Side-chain swaps in a nanobody against a PqqD family chaperone

The target is a lasso peptide biosynthesis PqqD family chaperone from Paenibacillaceae.

Target sequence: MSASNLLLTGFVSQCPGNIVSDMDGEKVMLSVQNGKYYNLGETGGRIWDLIGSSTPIAGILSALTAEYEVDHNECKENMLSFLNHLHHHQLITFSNAEGQ

Starting nanobody, numbered sequentially rather than by antibody convention: DVQLVESGGGLVQPGGSLRLSCAASGFTISSYTMGWFRQAPGKEREFIGAIEPKGGMTYYADSEQGRFTISRDNSKNTLYLQMNSLRPEDTAVYYCAKAYFDETLSDDVSDVDYWGQGTLVTVSS

Computed backbone of the complex, before any changes:
């Protein structure tokens, strides 16, 4: 997963049809369409909760840096990599709300 | 830039031991789930085990038979795999892996964010 196509100016939202369980603050997701379980963990689970509706990617970064002891740039890179992962597996949608 | 560099592989006789190292740069190793995988010739990558961020709780694949131990040294930003009682079936390339955050690692490699280059372990029969 070396490339990221998502921009901080964009928006992301959960795709419907996935079954999610909360297990002691960690999320496990079943994608019936992909035939796979995805272990989101605590942090990925938090990201998932934040994008229940269309959410600015920059807003996700702000929430994570407020909640976790992680360097801002490190957090940004890991968040974008994670979102691109979810997008690649068709678990979230991406939109450029302003057409770009 | 994130980089994971494994070392410590080599040729060892059955029953021997090896300790693999994974030097990490570009991120703080204790903030992420870190794990070890291996890939024998002609086979898929197989999960060995992982260590959680912060408290360092370890867990291992169900197929693990208690011969391998994962640890880390946060001051050196380095992950370790201690392998004991090695057998010819342990011959494989061993890979260090970084999760995106604190996800649970398993045989499903979709949760791995970055891989190391691998280090070859050969156990002669």
């Amino acid at each position: 997963m070396s490339a990221s196509n998502l921009l901080l100016t964009g928006f992301v939202s959960q795709c419907p049809g996935n079954i999610v369980s909360d297990m002691d603050g960690e999320k496990v997701m079943l994608s019936v369409q992909n035939g796979k379980y995805y272990n989101l963990g605590e942090t990925g689970g938090r990201i998932w909760d934040l994008i229940g509706s269309s959410t600015p990617i920059a807003g996700i970064l702000s929430a994570l840096t407020a909640e976790y002891e992680v360097d801002h740039n490190e957090c940004k890179e890991n968040m974008l990599s994670f979102l691109n992962h979810l997008h690649h597996h068709q678990l979230i949608t991406f939109s450029n709300a302003e057409g770009q | 830039d994130v980089q994971l560099v494994e070392s410590g592989g080599g040729l060892v006789q059955p029953g021997g031991s090896l300790r693999l190292s994974c030097a990490a740069s570009g991120f703080t190793i204790s903030s992420y789930t870190m794990g070890w995988f291996r890939q024998a010739p002609g086979k898929e990558r197989e999960f060995i085990g992982a260590i959680e961020p912060k408290g360092g709780m370890t867990y291992y694949a169900d197929s693990e038979q208690g011969r391998f131990t994962i640890s880390r040294d946060n001051s050196k930003n380095t992950l370790y795999l201690q392998m004991n009682s090695l057998r010819p079936e342990d011959t494989a390339v061993y890979y260090c892996a970084k999760a995106y955050f604190d996800e649970t690692l398993s045989d499903d490699v979709s949760d791995v964010d970055y891989w190391g280059q691998g280090t070859l372990v050969t156990v002669s029969s």

Every structure and binding effect described here is computed, not measured.

Step 1. Tyr32Lys/Lys98His replaces a CDR1 tyrosine that hydrogen-bonds to target Glu74 and Asn78, and a CDR3 lysine that also bonds to Asn78. If these swaps are introduced, predicted binding stays about the same. The nanobody sits differently, with neither new residue in steady contact, so the tie says little about the original bonds. The start remains the working design.

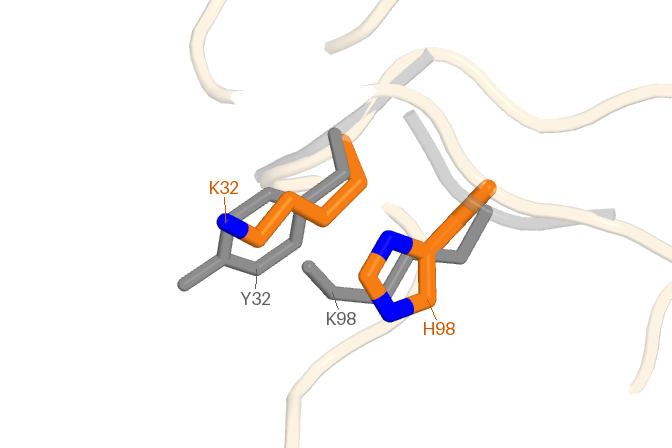
Tyr32Lys/Lys98His, with the old binder overlaid on the new pose, old side chains gray and new ones orange; target residues, blue elsewhere, are too distant to draw. Here and below, any dashes link polar atoms that lie close in one sampled model; only those that persist from model to model count as bonds in the text.

Step 2. Asp102Lys reverses a CDR3 charge that lies near target Glu42 and hydrogen-bonds to the backbone of Glu42 and Thr43. Of the two, the working design is by far the better predicted binder. The variant has no reliable placement. Aspartate probably caps the start of a target helix, accepting hydrogen bonds as lysine cannot.

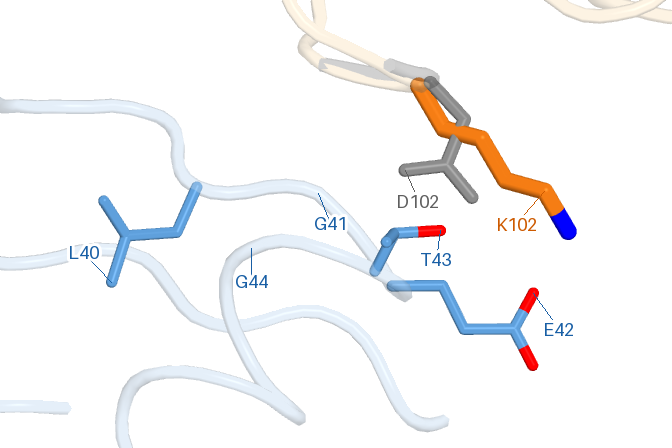
Asp102Lys overlaid on the earlier pose, beside target Glu42 and Thr43.

Step 3. Tyr100Phe/Asp111Arg alters CDR3, where the tyrosine rests against target Ser81, Phe82 and His85 and the aspartate grazes target Asn39. The computed verdict is strongly unfavorable. No dependable complex emerges, and the lost hydroxyl cannot be separated from the reversed charge as a cause.

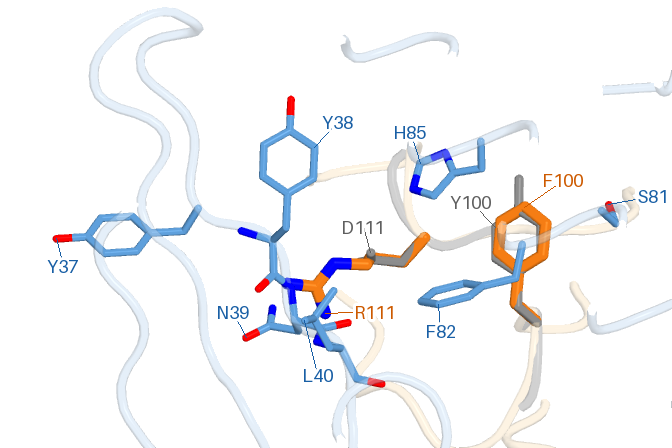
Tyr100Phe/Asp111Arg overlaid on the earlier pose, with target Asn39, Ser81, Phe82 and His85.

Step 4. Thr104Pro changes a CDR3 residue lying against target Asn39. With proline introduced, predicted binding improves, and the variant becomes the working design. Proline keeps that contact, while binder Glu103 loses its own with Asn39. The ring may steady the loop in a shape suited to the target strand.

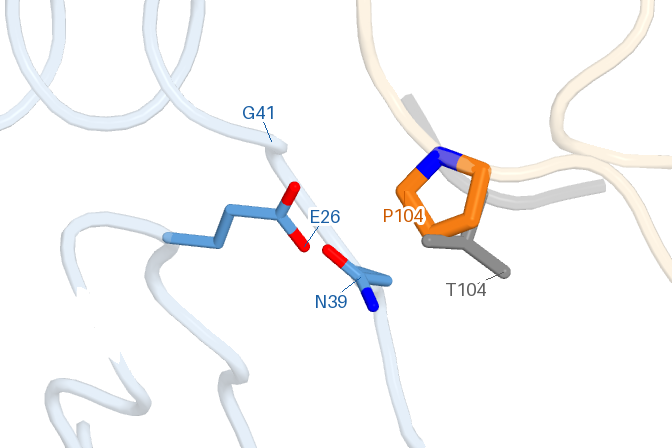
Thr104Pro with target Glu26, Asn39 and Gly41.

Step 5. Phe27Tyr/Glu103Ala changes a CDR1 ring touching target Glu74 and a CDR3 acid touching target Leu40. Of the two designs, the variant is predicted to bind far better, and both swaps carry forward. Tyr27 still meets Glu74, while Ala103 only brushes target Asn39, Leu40 and Gly41. Removing a negative charge near an acidic surface may help, although neither swap is tested alone.

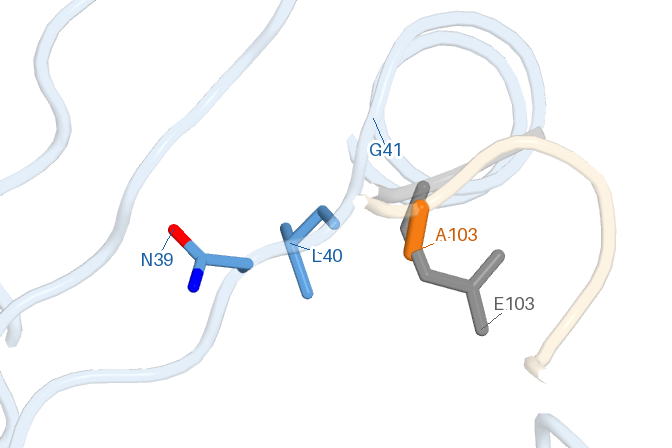
Glu103Ala with target Asn39, Leu40 and Gly41.

Step 6. Phe101Gly/Ala103Glu removes a CDR3 ring nestled among target Thr43, Ile47, Asn78, Met79 and Phe82, and returns the lightly engaged alanine to glutamate. For this pair, the predicted verdict is strongly unfavorable. The binder shifts, and neither position holds a steady contact. Emptying a largely hydrophobic pocket probably costs much, and the restored charge may add to it.

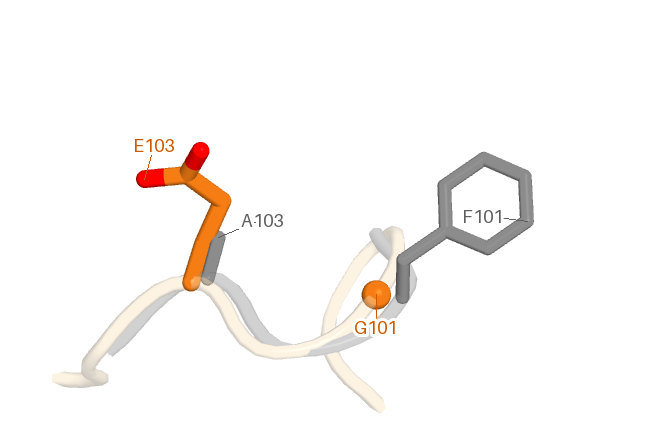
Phe101Gly/Ala103Glu with the old binder overlaid on the new pose and no target residue near enough to draw.

Step 7. Tyr27His/Asp113Leu replaces the ring against target Glu74 and a CDR3 hydrogen-bond partner of target Ser81. If both are introduced, modelled binding weakens. His27 still touches Glu74, and Leu113 meets Ser81 without bonding. Binder Tyr114 gains a hydrogen bond to target Glu77, but binder Tyr32 and Phe101 lose touch with target Asn78 and Phe82, respectively, suggesting a looser fit along this helix.

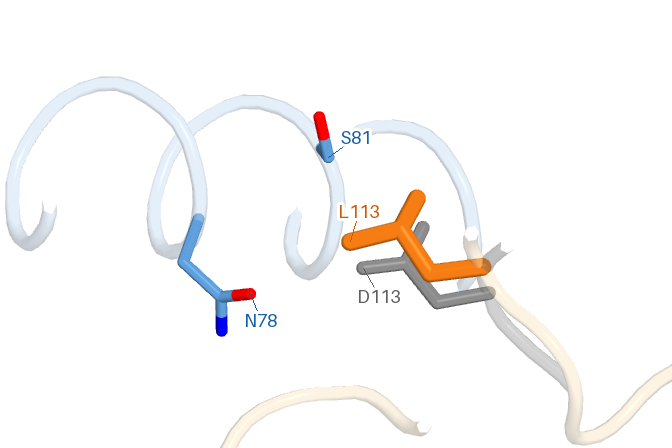
Asp113Leu with target Asn78 and Ser81.

Step 8. Tyr27Thr/Phe101Tyr shrinks the residue against target Glu74 and adds a hydroxyl to the pocket-filling ring. Between the two, the working design is expected to bind far better. The variant cannot be placed with confidence. The pocket may not accommodate a hydroxyl, though Thr27 could share the blame.

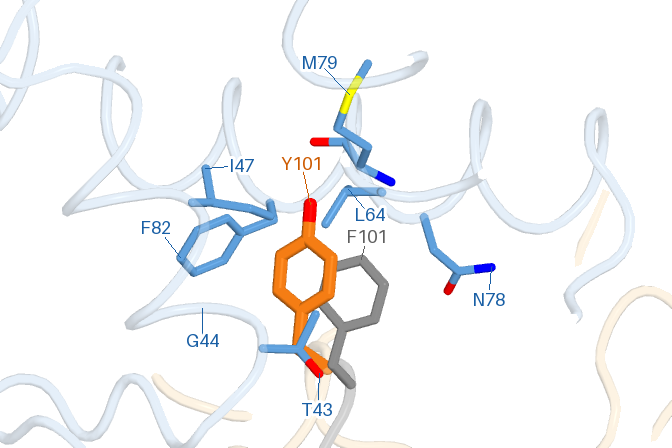
Phe101Tyr overlaid on the earlier pose, among target Thr43, Ile47, Met79 and Phe82.

Step 9. Tyr27Asn/Glu52Arg changes the same neighbor of target Glu74, along with a CDR2 acid that has no steady partner. The computed verdict is favorable, and the variant becomes the working design. Asn27 stays against Glu74 and hydrogen-bonds to target Asn78, while Arg52 forms a salt bridge with target Glu26. Binder Asp102 and Ala103 settle against target Gly41 and Leu40, respectively, although Asp102 also nears the like charge of Glu26. Either new polar link could explain the gain.

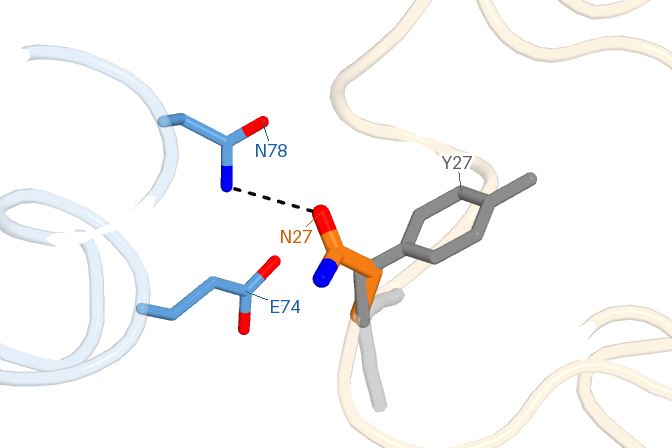
Tyr27Asn with target Glu74 and Asn78.

Step 10. Tyr100Asn replaces the ring spanning target Ser81, Phe82 and His85 with a small amide. If this swap is made, predicted binding weakens sharply. Asn100 reaches only Phe82, which suggests that broad coverage of this helix face matters.

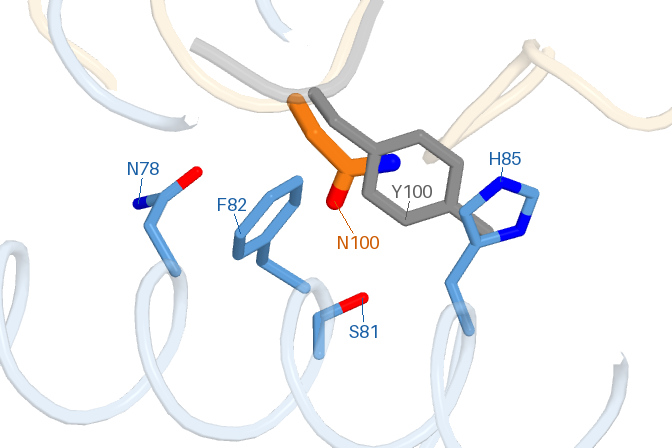
Tyr100Asn with target Ser81, Phe82 and His85.

Step 11. Thr28Asn/Asp102Lys changes a CDR1 threonine bonded to target Glu74 through backbone and side chain, and the aspartate bonded to the backbone of target Glu42 and Thr43. Of the two designs, the working one is much the better predicted binder. No trustworthy arrangement results. Step 2 suggests that Lys102 suffices for the loss, leaving the effect of Asn28 unknown.

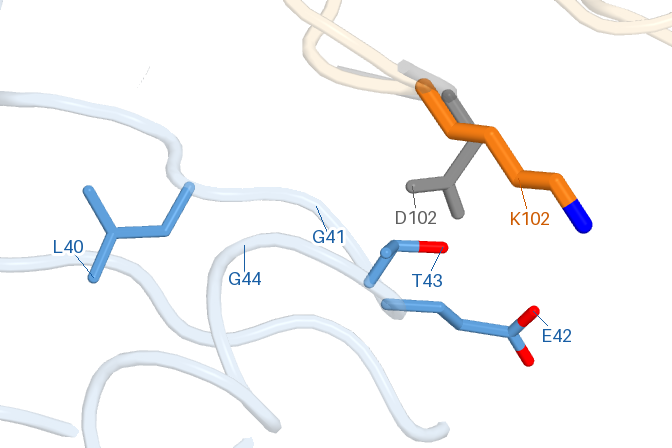
Asp102Lys with target Gly41, Glu42 and Thr43.

Step 12. Asp102Pro/Tyr114Trp replaces that same aspartate and a CDR3 tyrosine that skims target Met1. Here the modelled verdict is strongly unfavorable. The binder's position is uncertain. Proline has no side-chain acceptor for the target backbone and may distort the loop, but the tryptophan's contribution is unresolved.

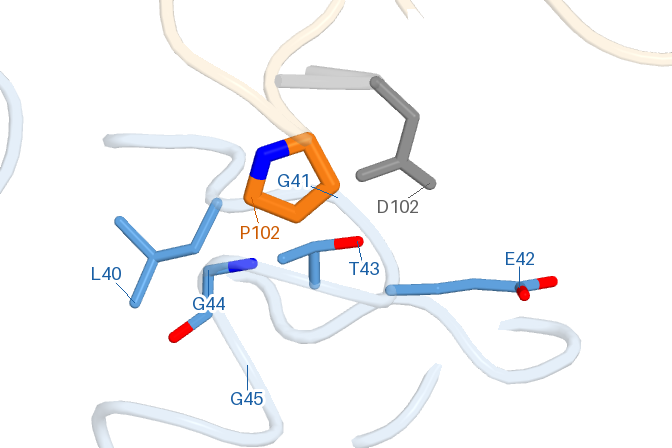
Asp102Pro overlaid on the earlier pose, beside target Gly41, Glu42 and Thr43.

Step 13. Asp102Tyr alone exchanges the backbone-bonding acid, close to target Glu26 and Glu42, for a neutral ring. With tyrosine in place, expected binding falls steeply. No convincing complex forms in the model. Any relief of charge repulsion is apparently outweighed by the loss of a compact hydrogen-bond acceptor.

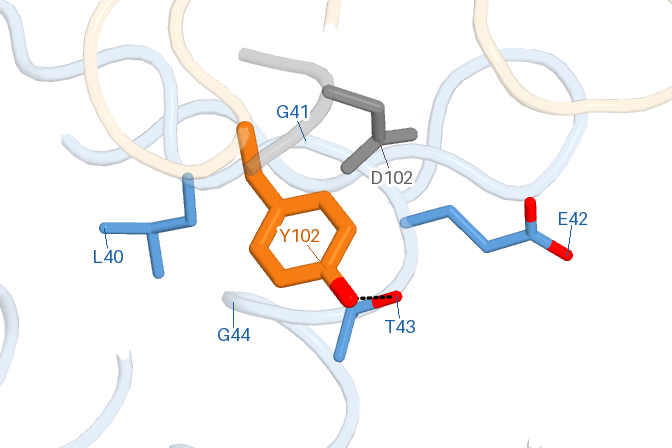
Asp102Tyr with target Leu40 through Gly44.

Step 14. Phe101Glu puts an acid where the ring contacts target Thr43, Ile47, Asn78, Met79 and Phe82. Of the two, the working design is predicted to bind far better. Glu101 touches Thr43, Asn78 and Phe82 and hydrogen-bonds to the Met79 backbone, but misses Ile47. That bond probably cannot repay the cost of burying a carboxyl group among nonpolar side chains.

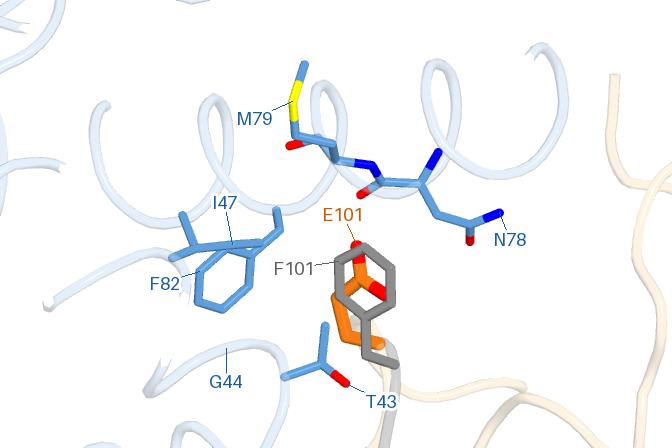
Phe101Glu among target Thr43, Ile47, Asn78, Met79 and Phe82.

Step 15. Tyr32Phe/Tyr100Asp removes the hydroxyl bonded to target Glu74 and Asn78 and the ring covering target Ser81, Phe82 and His85. Taken together, the swaps earn a strongly unfavorable predicted verdict. No reliable structure shows their contacts. Losing the ring would fit step 10, though the missing hydrogen bonds may also matter.

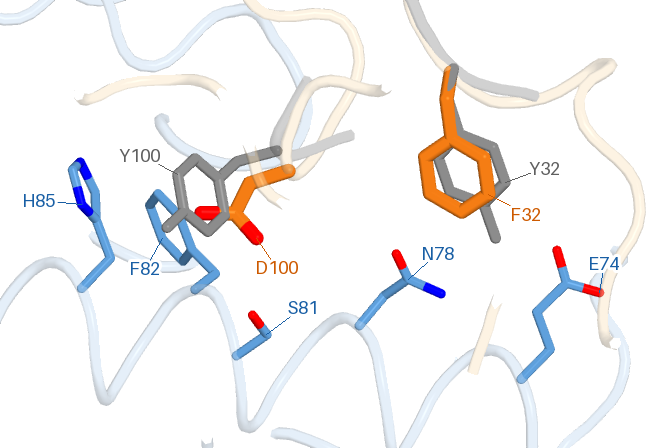
Tyr32Phe/Tyr100Asp overlaid on the earlier pose, with target Glu74, Asn78, Ser81, Phe82 and His85.

Step 16. Ser110Asn lengthens a CDR3 residue hydrogen-bonded to target Lys36. If it is introduced, computed binding stays about the same, and the working design keeps serine. Asn110 lies against target His89 instead, perhaps trading one modest contact for another.

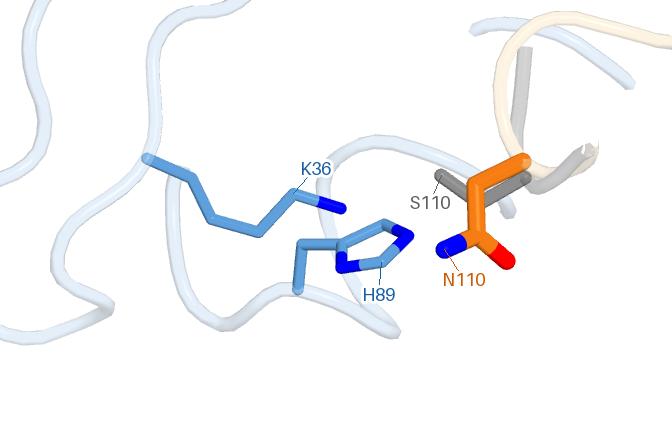
Ser110Asn with target Lys36 and His89.

The best design overall comes from step 9. Relative to the start it carries Phe27Asn/Glu52Arg/Glu103Ala/Thr104Pro, and it is predicted to bind far better, with a confidently modelled interface.

Final sequence: DVQLVESGGGLVQPGGSLRLSCAASGNTISSYTMGWFRQAPGKEREFIGAIRPKGGMTYYADSEQGRFTISRDNSKNTLYLQMNSLRPEDTAVYYCAKAYFDAPLSDDVSDVDYWGQGTLVTVSS

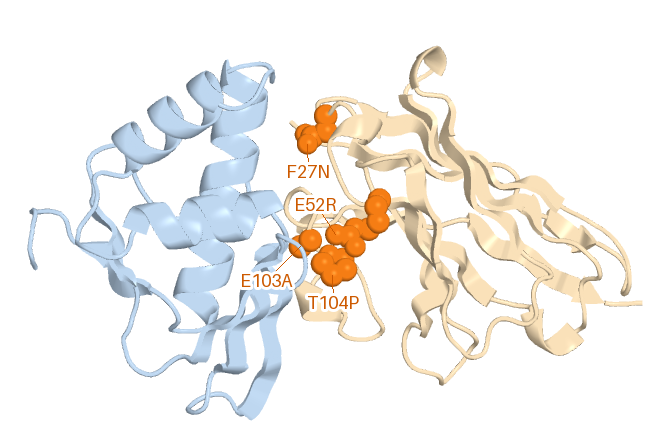
The whole final complex, with the target pale blue, the binder pale orange and side chains that differ from the start as orange spheres.

Against this target, the predictions favor an interface centered on binder positions 100 to 102: tyrosine across target Ser81, Phe82 and His85, phenylalanine in the pocket lined by target Ile47, Met79 and Phe82, and aspartate at the backbone of target Glu42 and Thr43. Every variant that alters one of these is predicted to bind far worse.

Around that core, the favored binder has a small neutral residue at 103 and proline at 104 along the target strand. Its Asn27, Thr28, Tyr32 and Lys98 supply hydrogen bonds to the target's Glu74 and Asn78 patch, and its Asp113 bonds to target Ser81. Binder Arg52, Lys54 and Asp108 pair with target Glu26, Glu42 and Lys36, respectively. Most of these supporting contacts are not tested singly.

The predictions argue against shrinking either core ring, putting polar groups into the pocket, or replacing binder Asp102 merely because acidic target residues lie nearby.